# Tuning a minibinder against H/ACA ribonucleoprotein complex subunit 2

The target is H/ACA ribonucleoprotein complex subunit 2 from Delphacidae.

Target sequence: MEDVTIKQEPMDAEEMNGANVSIRDLSYDAKLKFVNAIAKPMADKKMSKKLLKLLKKAKSHSSKDSVRHSLKDVQRRLLRKEKGIVVLAGNVSPIDLYTHFPILCEENNVPYCFVPTRDDLGQAMGFSHMGPVCVLIKPEADYQELYDECWEKLKLLPTPV

Starting binder: GSERLRRLLRRYARYYAERLRELVEAAKGSSNPEKGEKKLKDFLKRIAKFKENVKKVLSPESAKEFLKEFDDEFEDPLELLKKYLKKVRR

Every structure and outcome here is a computed prediction, and none comes from a measurement.

## Round 1

Would E25->D, A26->E and K49->R make the binder's hold weaker or stronger?

Prediction: Probably neither. These helical positions make no steady contact with the target before or after, which likely explains the tie. The starting design stays.

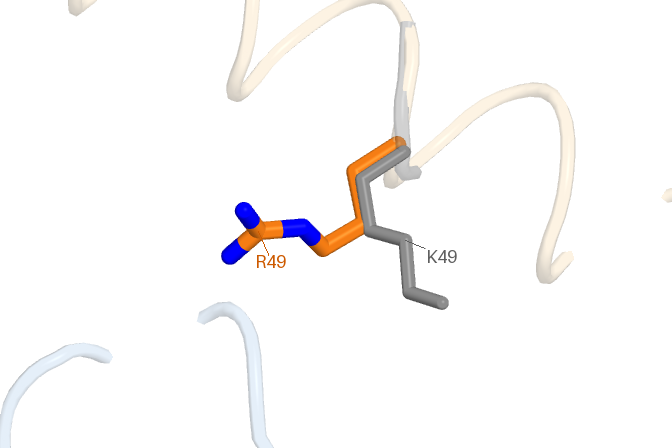
K49->R, with no target residue near enough to draw; close-ups show old side chains in gray, new ones in orange and target residues in blue. Dashes in these pictures mark polar contacts in a single prediction; only those that persist from model to model count as bonds in the text.

## Round 2

Would R4->M, L8->F and Y16->E help or hurt?

Prediction: Hurt, badly. In the starting binder's first helix, R4 forms a salt bridge with target E106, L8 rests on target P102 and I103, and Y16 hydrogen-bonds to target D96. The variant has no reliable modelled placement, so its contacts are unknown. Losing the salt bridge and bringing an acid toward D96 are plausible causes.

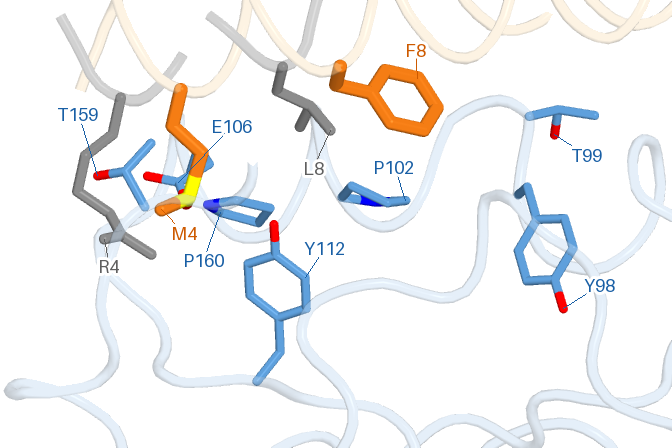
R4->M and L8->F, with target P102, E106 and T159.

## Round 3

Do Y16->R, V54->Y and V57->S enhance binding?

Prediction: No, they reduce it. R16 pairs with target D96, but binder R46 loses its own salt bridge there. On the second helix, Y54 hydrogen-bonds to target T99, while S57 trades contact with target I103 and L104 for a hydrogen bond to Q75. The polar gains may not repay those losses.

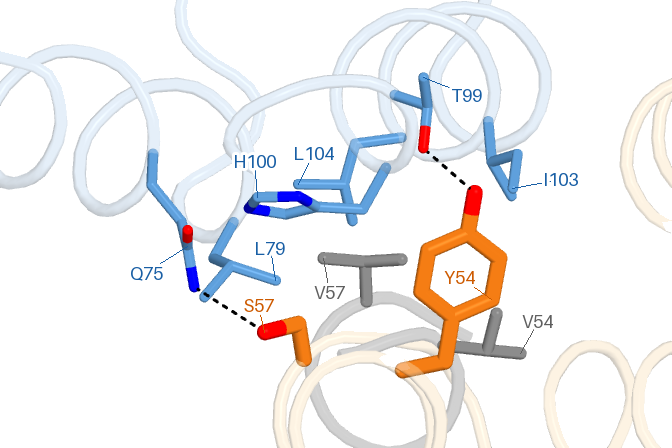
V57->S and V54->Y, with target Q75, T99, I103 and L104.

## Round 4

Do R4->I, L8->Y and S59->T raise, lower or preserve binding?

Prediction: They lower it. I4 still touches target E106 and T159, but cannot keep arginine's salt bridge or its hydrogen bonds to T159 and the L157 backbone, a likely cost. Y8 hydrogen-bonds to target Y112 but leaves I103. T59, in a loop, makes no steady contact.

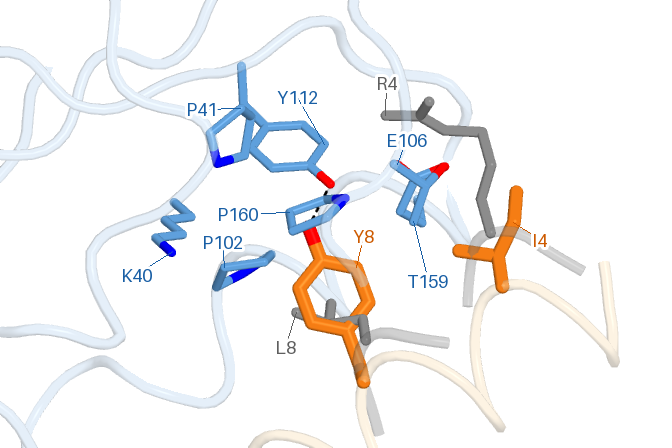
L8->Y and R4->I, with target P102, E106, Y112 and T159.

## Round 5

How do R11->F, Y12->L and V57->L affect binding strength?

Prediction: It is essentially unaffected. On the first helix, F11 keeps arginine's contacts with target P160 and V161 and adds I38 and K40. The smaller L12 holds target I38 and I103 but releases T99 and P102. L57 shifts from target I103 and L104 to L79. Gains and losses may cancel, and nothing is kept.

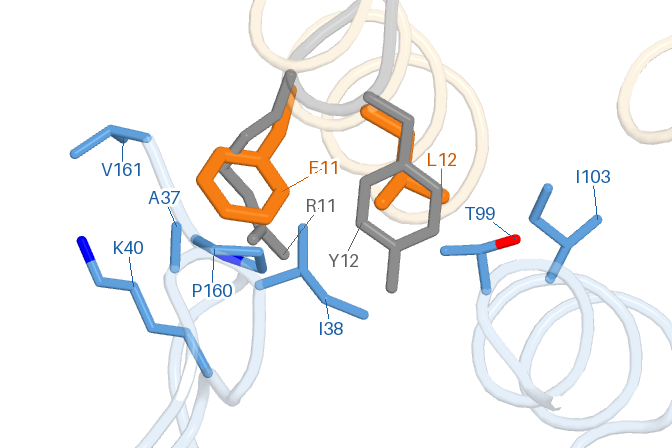
R11->F and Y12->L, with target I38, K40, I103 and P160.

## Round 6

With R11->F, Y12->L and K49->R, does the binder bind more tightly than the best design so far?

Prediction: Yes, more tightly. F11 and L12 make the same contacts as in round 5, but this time V57 remains. R49 has no steady target contact and was part of round 1's tie. The F11 and L12 pair therefore probably helps, perhaps by fitting nonpolar side chains around target I38, and L57 may have masked the benefit. All three swaps carry forward.

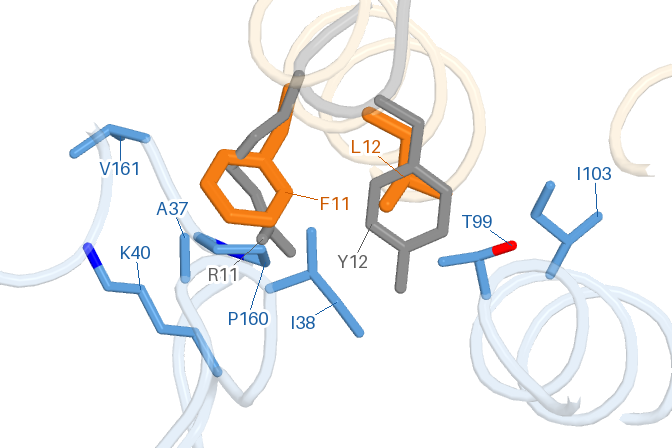
R11->F and Y12->L, with target I38, K40, P160 and V161.

## Round 7

Would R7->K, L8->E and F11->M make binding weaker or stronger?

Prediction: Much weaker, most likely. E8 loses target I103 and places a charge against P102 and P160, prolines that cannot compensate for it. M11 gives up target K40 and V161. K7, like the arginine before it, only grazes the target, so suspicion falls on the other swaps.

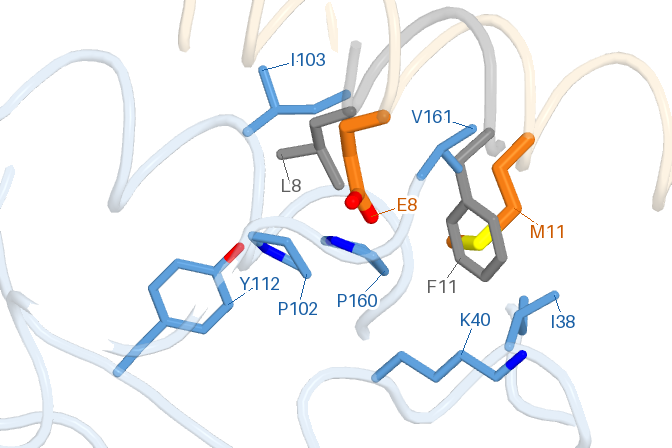
L8->E and F11->M, with target K40, P102, I103 and P160.

## Round 8

Would L9->A, E22->T and L58->I help or hurt?

Prediction: Neither, really. L9 only brushes target I103 in the best design so far, so alanine has little to lose. Position 22 makes no steady contact, and loop residue I58 sits on target I103 and E107 just as leucine does. The swaps are dropped.

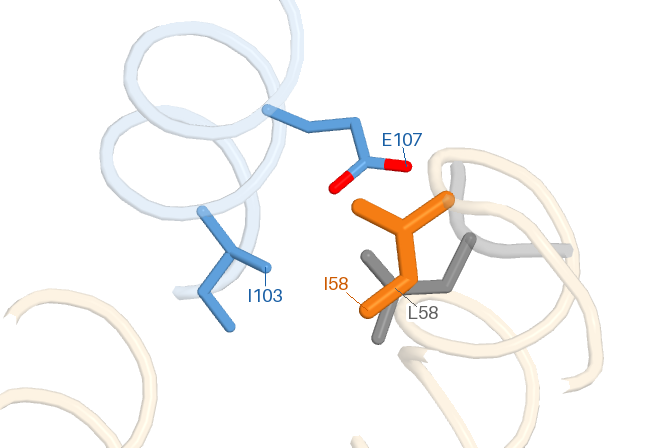
L58->I, with target I103 and E107.

## Round 9

Do G1->I, L58->A and D76->Q enhance binding?

Prediction: Yes, they do. Positions 1 and 76 make no steady target contact, and A58 largely withdraws from target I103 and E107. Meanwhile, binder L5 moves from I103 to E107, S62 hydrogen-bonds to E107, and V54 settles on I103 as F50 leaves it. A smaller loop residue may let the helices reseat, but the contacts don't clearly explain the gain. All three swaps carry forward.

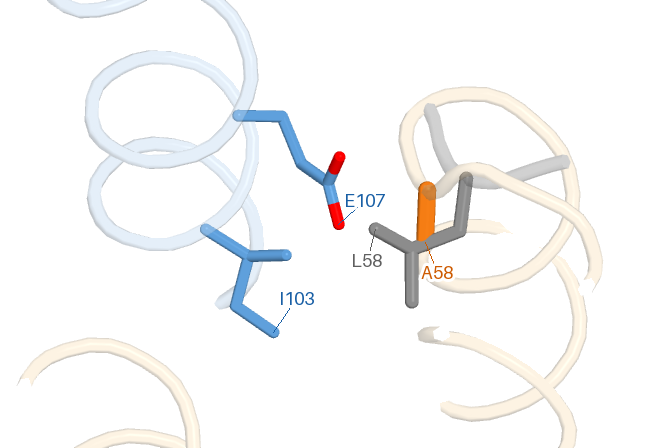
L58->A, with target I103 and E107.

## Round 10

Do R7->N, V57->H and S59->E raise, lower or preserve binding?

Prediction: They roughly preserve it. H57 hydrogen-bonds to target Q75 but leaves I103 and L104. E59 gains a salt bridge with target K81, yet sits near the like charge of E107. N7 stays peripheral. These trades appear to balance, and none is kept.

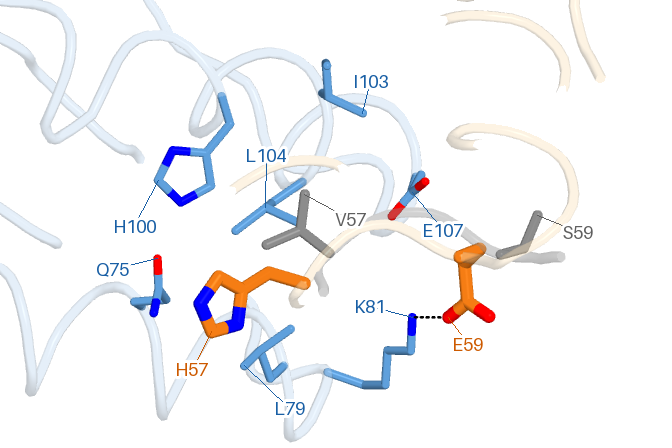
V57->H and S59->E, with target Q75, K81 and E107.

## Round 11

What do R4->Q, L9->F and F11->T do to binding strength?

Prediction: It decreases. Neutral Q4 loses the salt bridge to target E106 and the hydrogen bond to the L157 backbone. Little T11 only skims target I38 and V161, where phenylalanine covers I38, K40 and P160. Either change could explain the drop. F9 simply keeps leucine's contact with target I103.

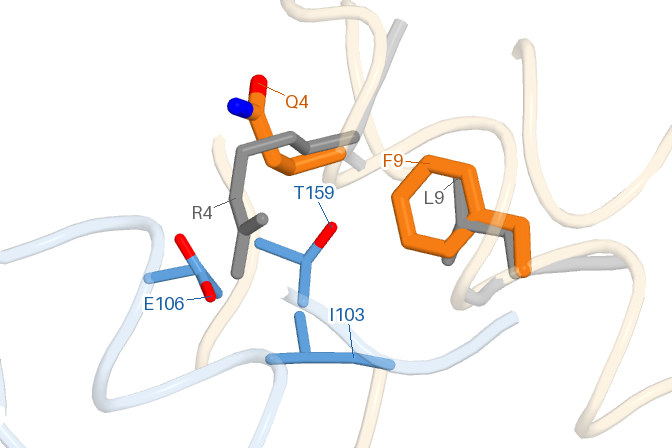
R4->Q and L9->F, with target I103, E106 and T159, and the old binder overlaid on the new pose.

## Round 12

With F11->R, N53->S and V57->I, does the binder bind more tightly than the best design so far?

Prediction: No, binding is weaker. R11 hydrogen-bonds to the backbone of target K40 but loses I38. S53 still touches target H100, and I57 keeps valine's contacts except target Q75. The result fits a preference for phenylalanine at 11, without isolating it.

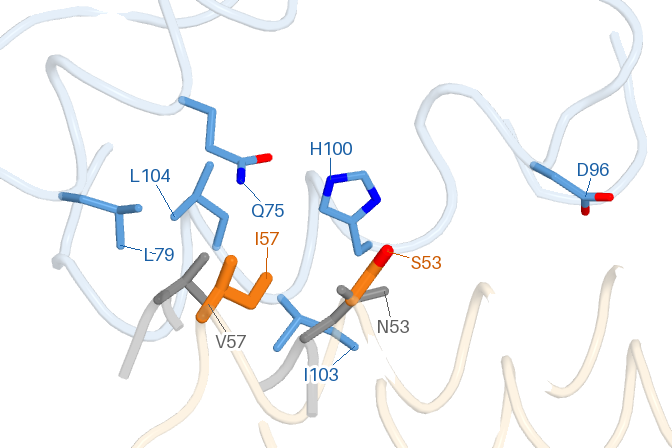
V57->I and N53->S, with target Q75, H100, I103 and L104.

## Round 13

Would R7->M, F11->I and R46->N make binding weaker or stronger?

Prediction: Weaker, most likely. I11 reaches the same target residues as phenylalanine, and M7 gains contact with target T159. On the second helix, N46 replaces the salt bridge to target D96 with a neutral hydrogen bond. That charge pair also disappears in round 3, so it may matter, though I11 could also fit less snugly.

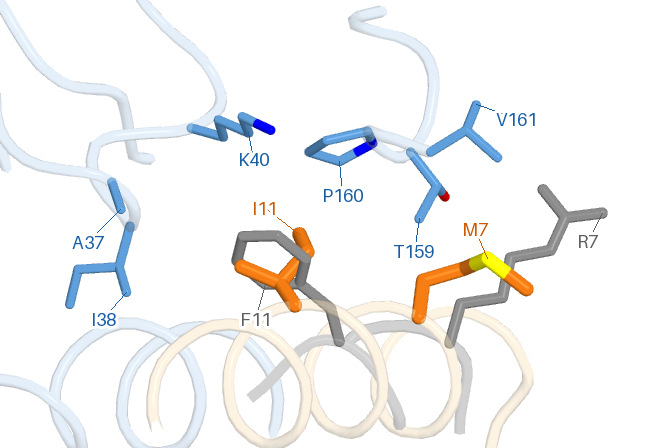
F11->I and R7->M, with target I38, K40, T159 and P160.

## Round 14

Would L5->M, R7->F and L8->K help or hurt?

Prediction: Hurt, by a wide margin. M5 adds target I103 and E106, and F7 leans on T159. K8 hydrogen-bonds to the backbone of target K40 but abandons I103, E106 and P160, while binder R4 loses its bond to target L157. As in round 7, a charge in this largely nonpolar pocket is a likely culprit.

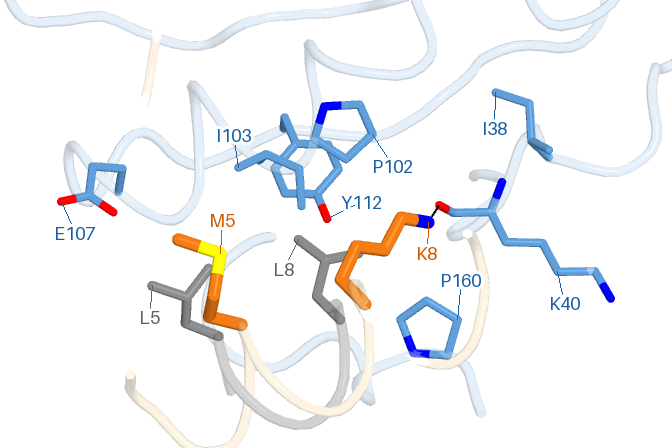
L8->K and L5->M, with target K40, P102, I103 and P160.

## Round 15

Do R4->H, F11->Y and A58->K enhance binding?

Prediction: No, they reduce it sharply. Y11 adds hydrogen bonds to the backbone of target A37 and I38, and K58 forms a salt bridge with target E107. But the shorter, mostly neutral H4 loses arginine's links to target E106 and L157, and binder L8 slips off E106 and P160. Losing R4 again looks costly, though the contacts don't explain so large a fall.

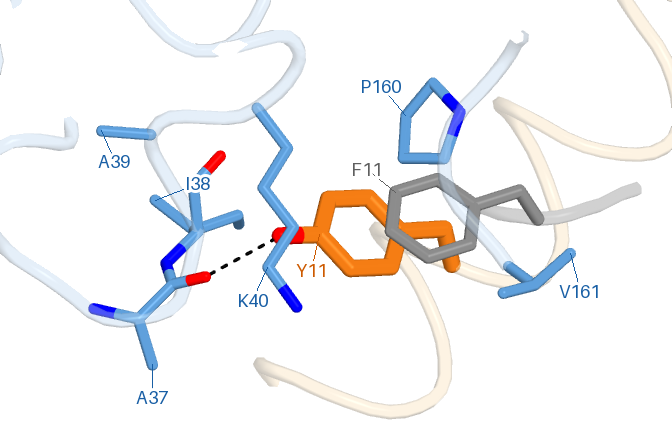
F11->Y, with target A37, I38, K40 and P160.

## Round 16

Do L8->Q, L9->I and Y16->W raise, lower or preserve binding?

Prediction: They roughly preserve it. Q8 leaves target I103 and E106 but keeps P102 and P160, and hydrogen-bonds to Y112 and the K40 backbone. The pocket thus seems to accept an uncharged polar group that finds partners. I9 stays on target I103, and W16 rests on T99 without tyrosine's hydrogen bonds to D96 and T99. The best design so far stands.

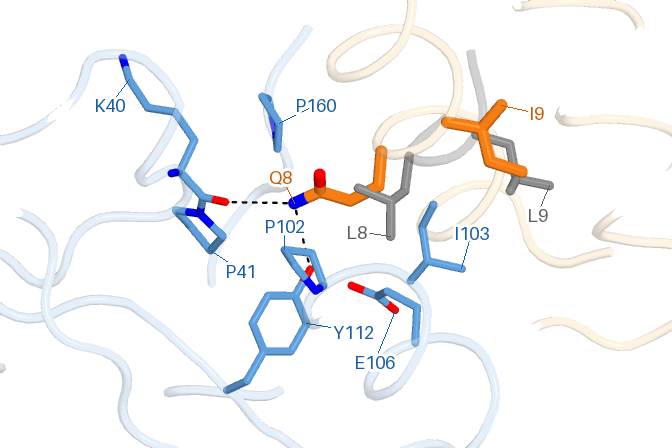
L8->Q and L9->I, with target K40, P102, I103 and Y112.

## Round 17

What is the impact of L9->E, Y15->E and F50->K on binding strength?

Prediction: It decreases. E9 nearly loses target I103, and E15 keeps I38 but lets go of A37 and I95. K50 stays on target T99 and adds a hydrogen bond. Putting charges in place of leucine and aromatic rings probably suits this mostly nonpolar surface poorly.

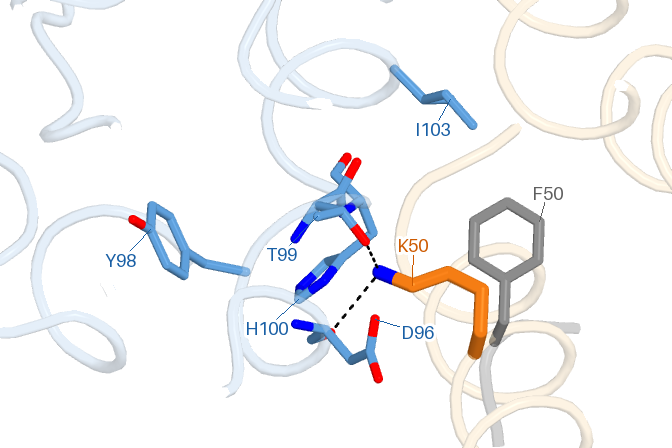
F50->K, with target T99, H100 and I103.

## What this target wants

The best design overall comes from round 9. It carries G1->I, R11->F, Y12->L, K49->R, L58->A and D76->Q, has a confidently modelled interface, and is predicted to bind better than the start.

Final binder: ISERLRRLLRFLARYYAERLRELVEAAKGSSNPEKGEKKLKDFLKRIARFKENVKKVASPESAKEFLKEFDDEFEQPLELLKKYLKKVRR

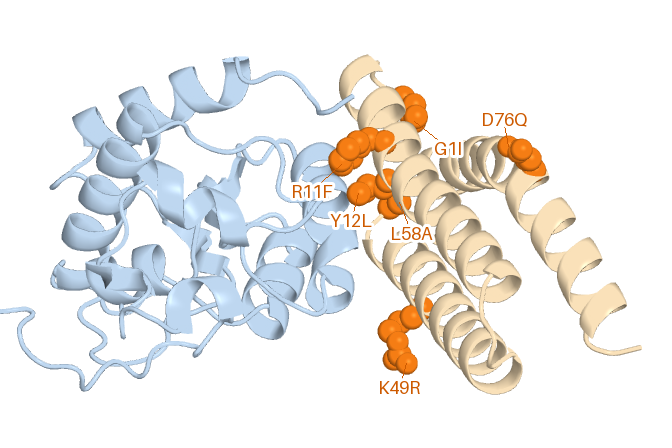
The final complex, with the target in pale blue, the binder in pale orange and side chains that differ from the start as orange spheres.

The predictions favor a nonpolar center on the binder's first helix: L8 on target P102, I103 and P160, F11 on I38, K40 and P160, L12 on I38 and I103, and Y15 on A37, I38 and I95. On the second helix, F50 meets target T99, V54 meets I103, and V57 lies against H100, I103 and L104.

Around that center, they favor arginines facing the target's acids: R4 at E106 and R46 at D96. Every variant replacing either fares worse, as does every one replacing F11, although other swaps always come along. Binder position 16 seems to suit an aromatic ring, and a small alanine at 58 is part of a predicted gain.

The predictions argue against a charge or an aromatic ring at binder position 8, although glutamine is tolerated, and against charging positions 9, 15 and 50 together. They also discourage trading away the arginines or central packing for new polar bonds, which often appear in variants with weaker predicted binding.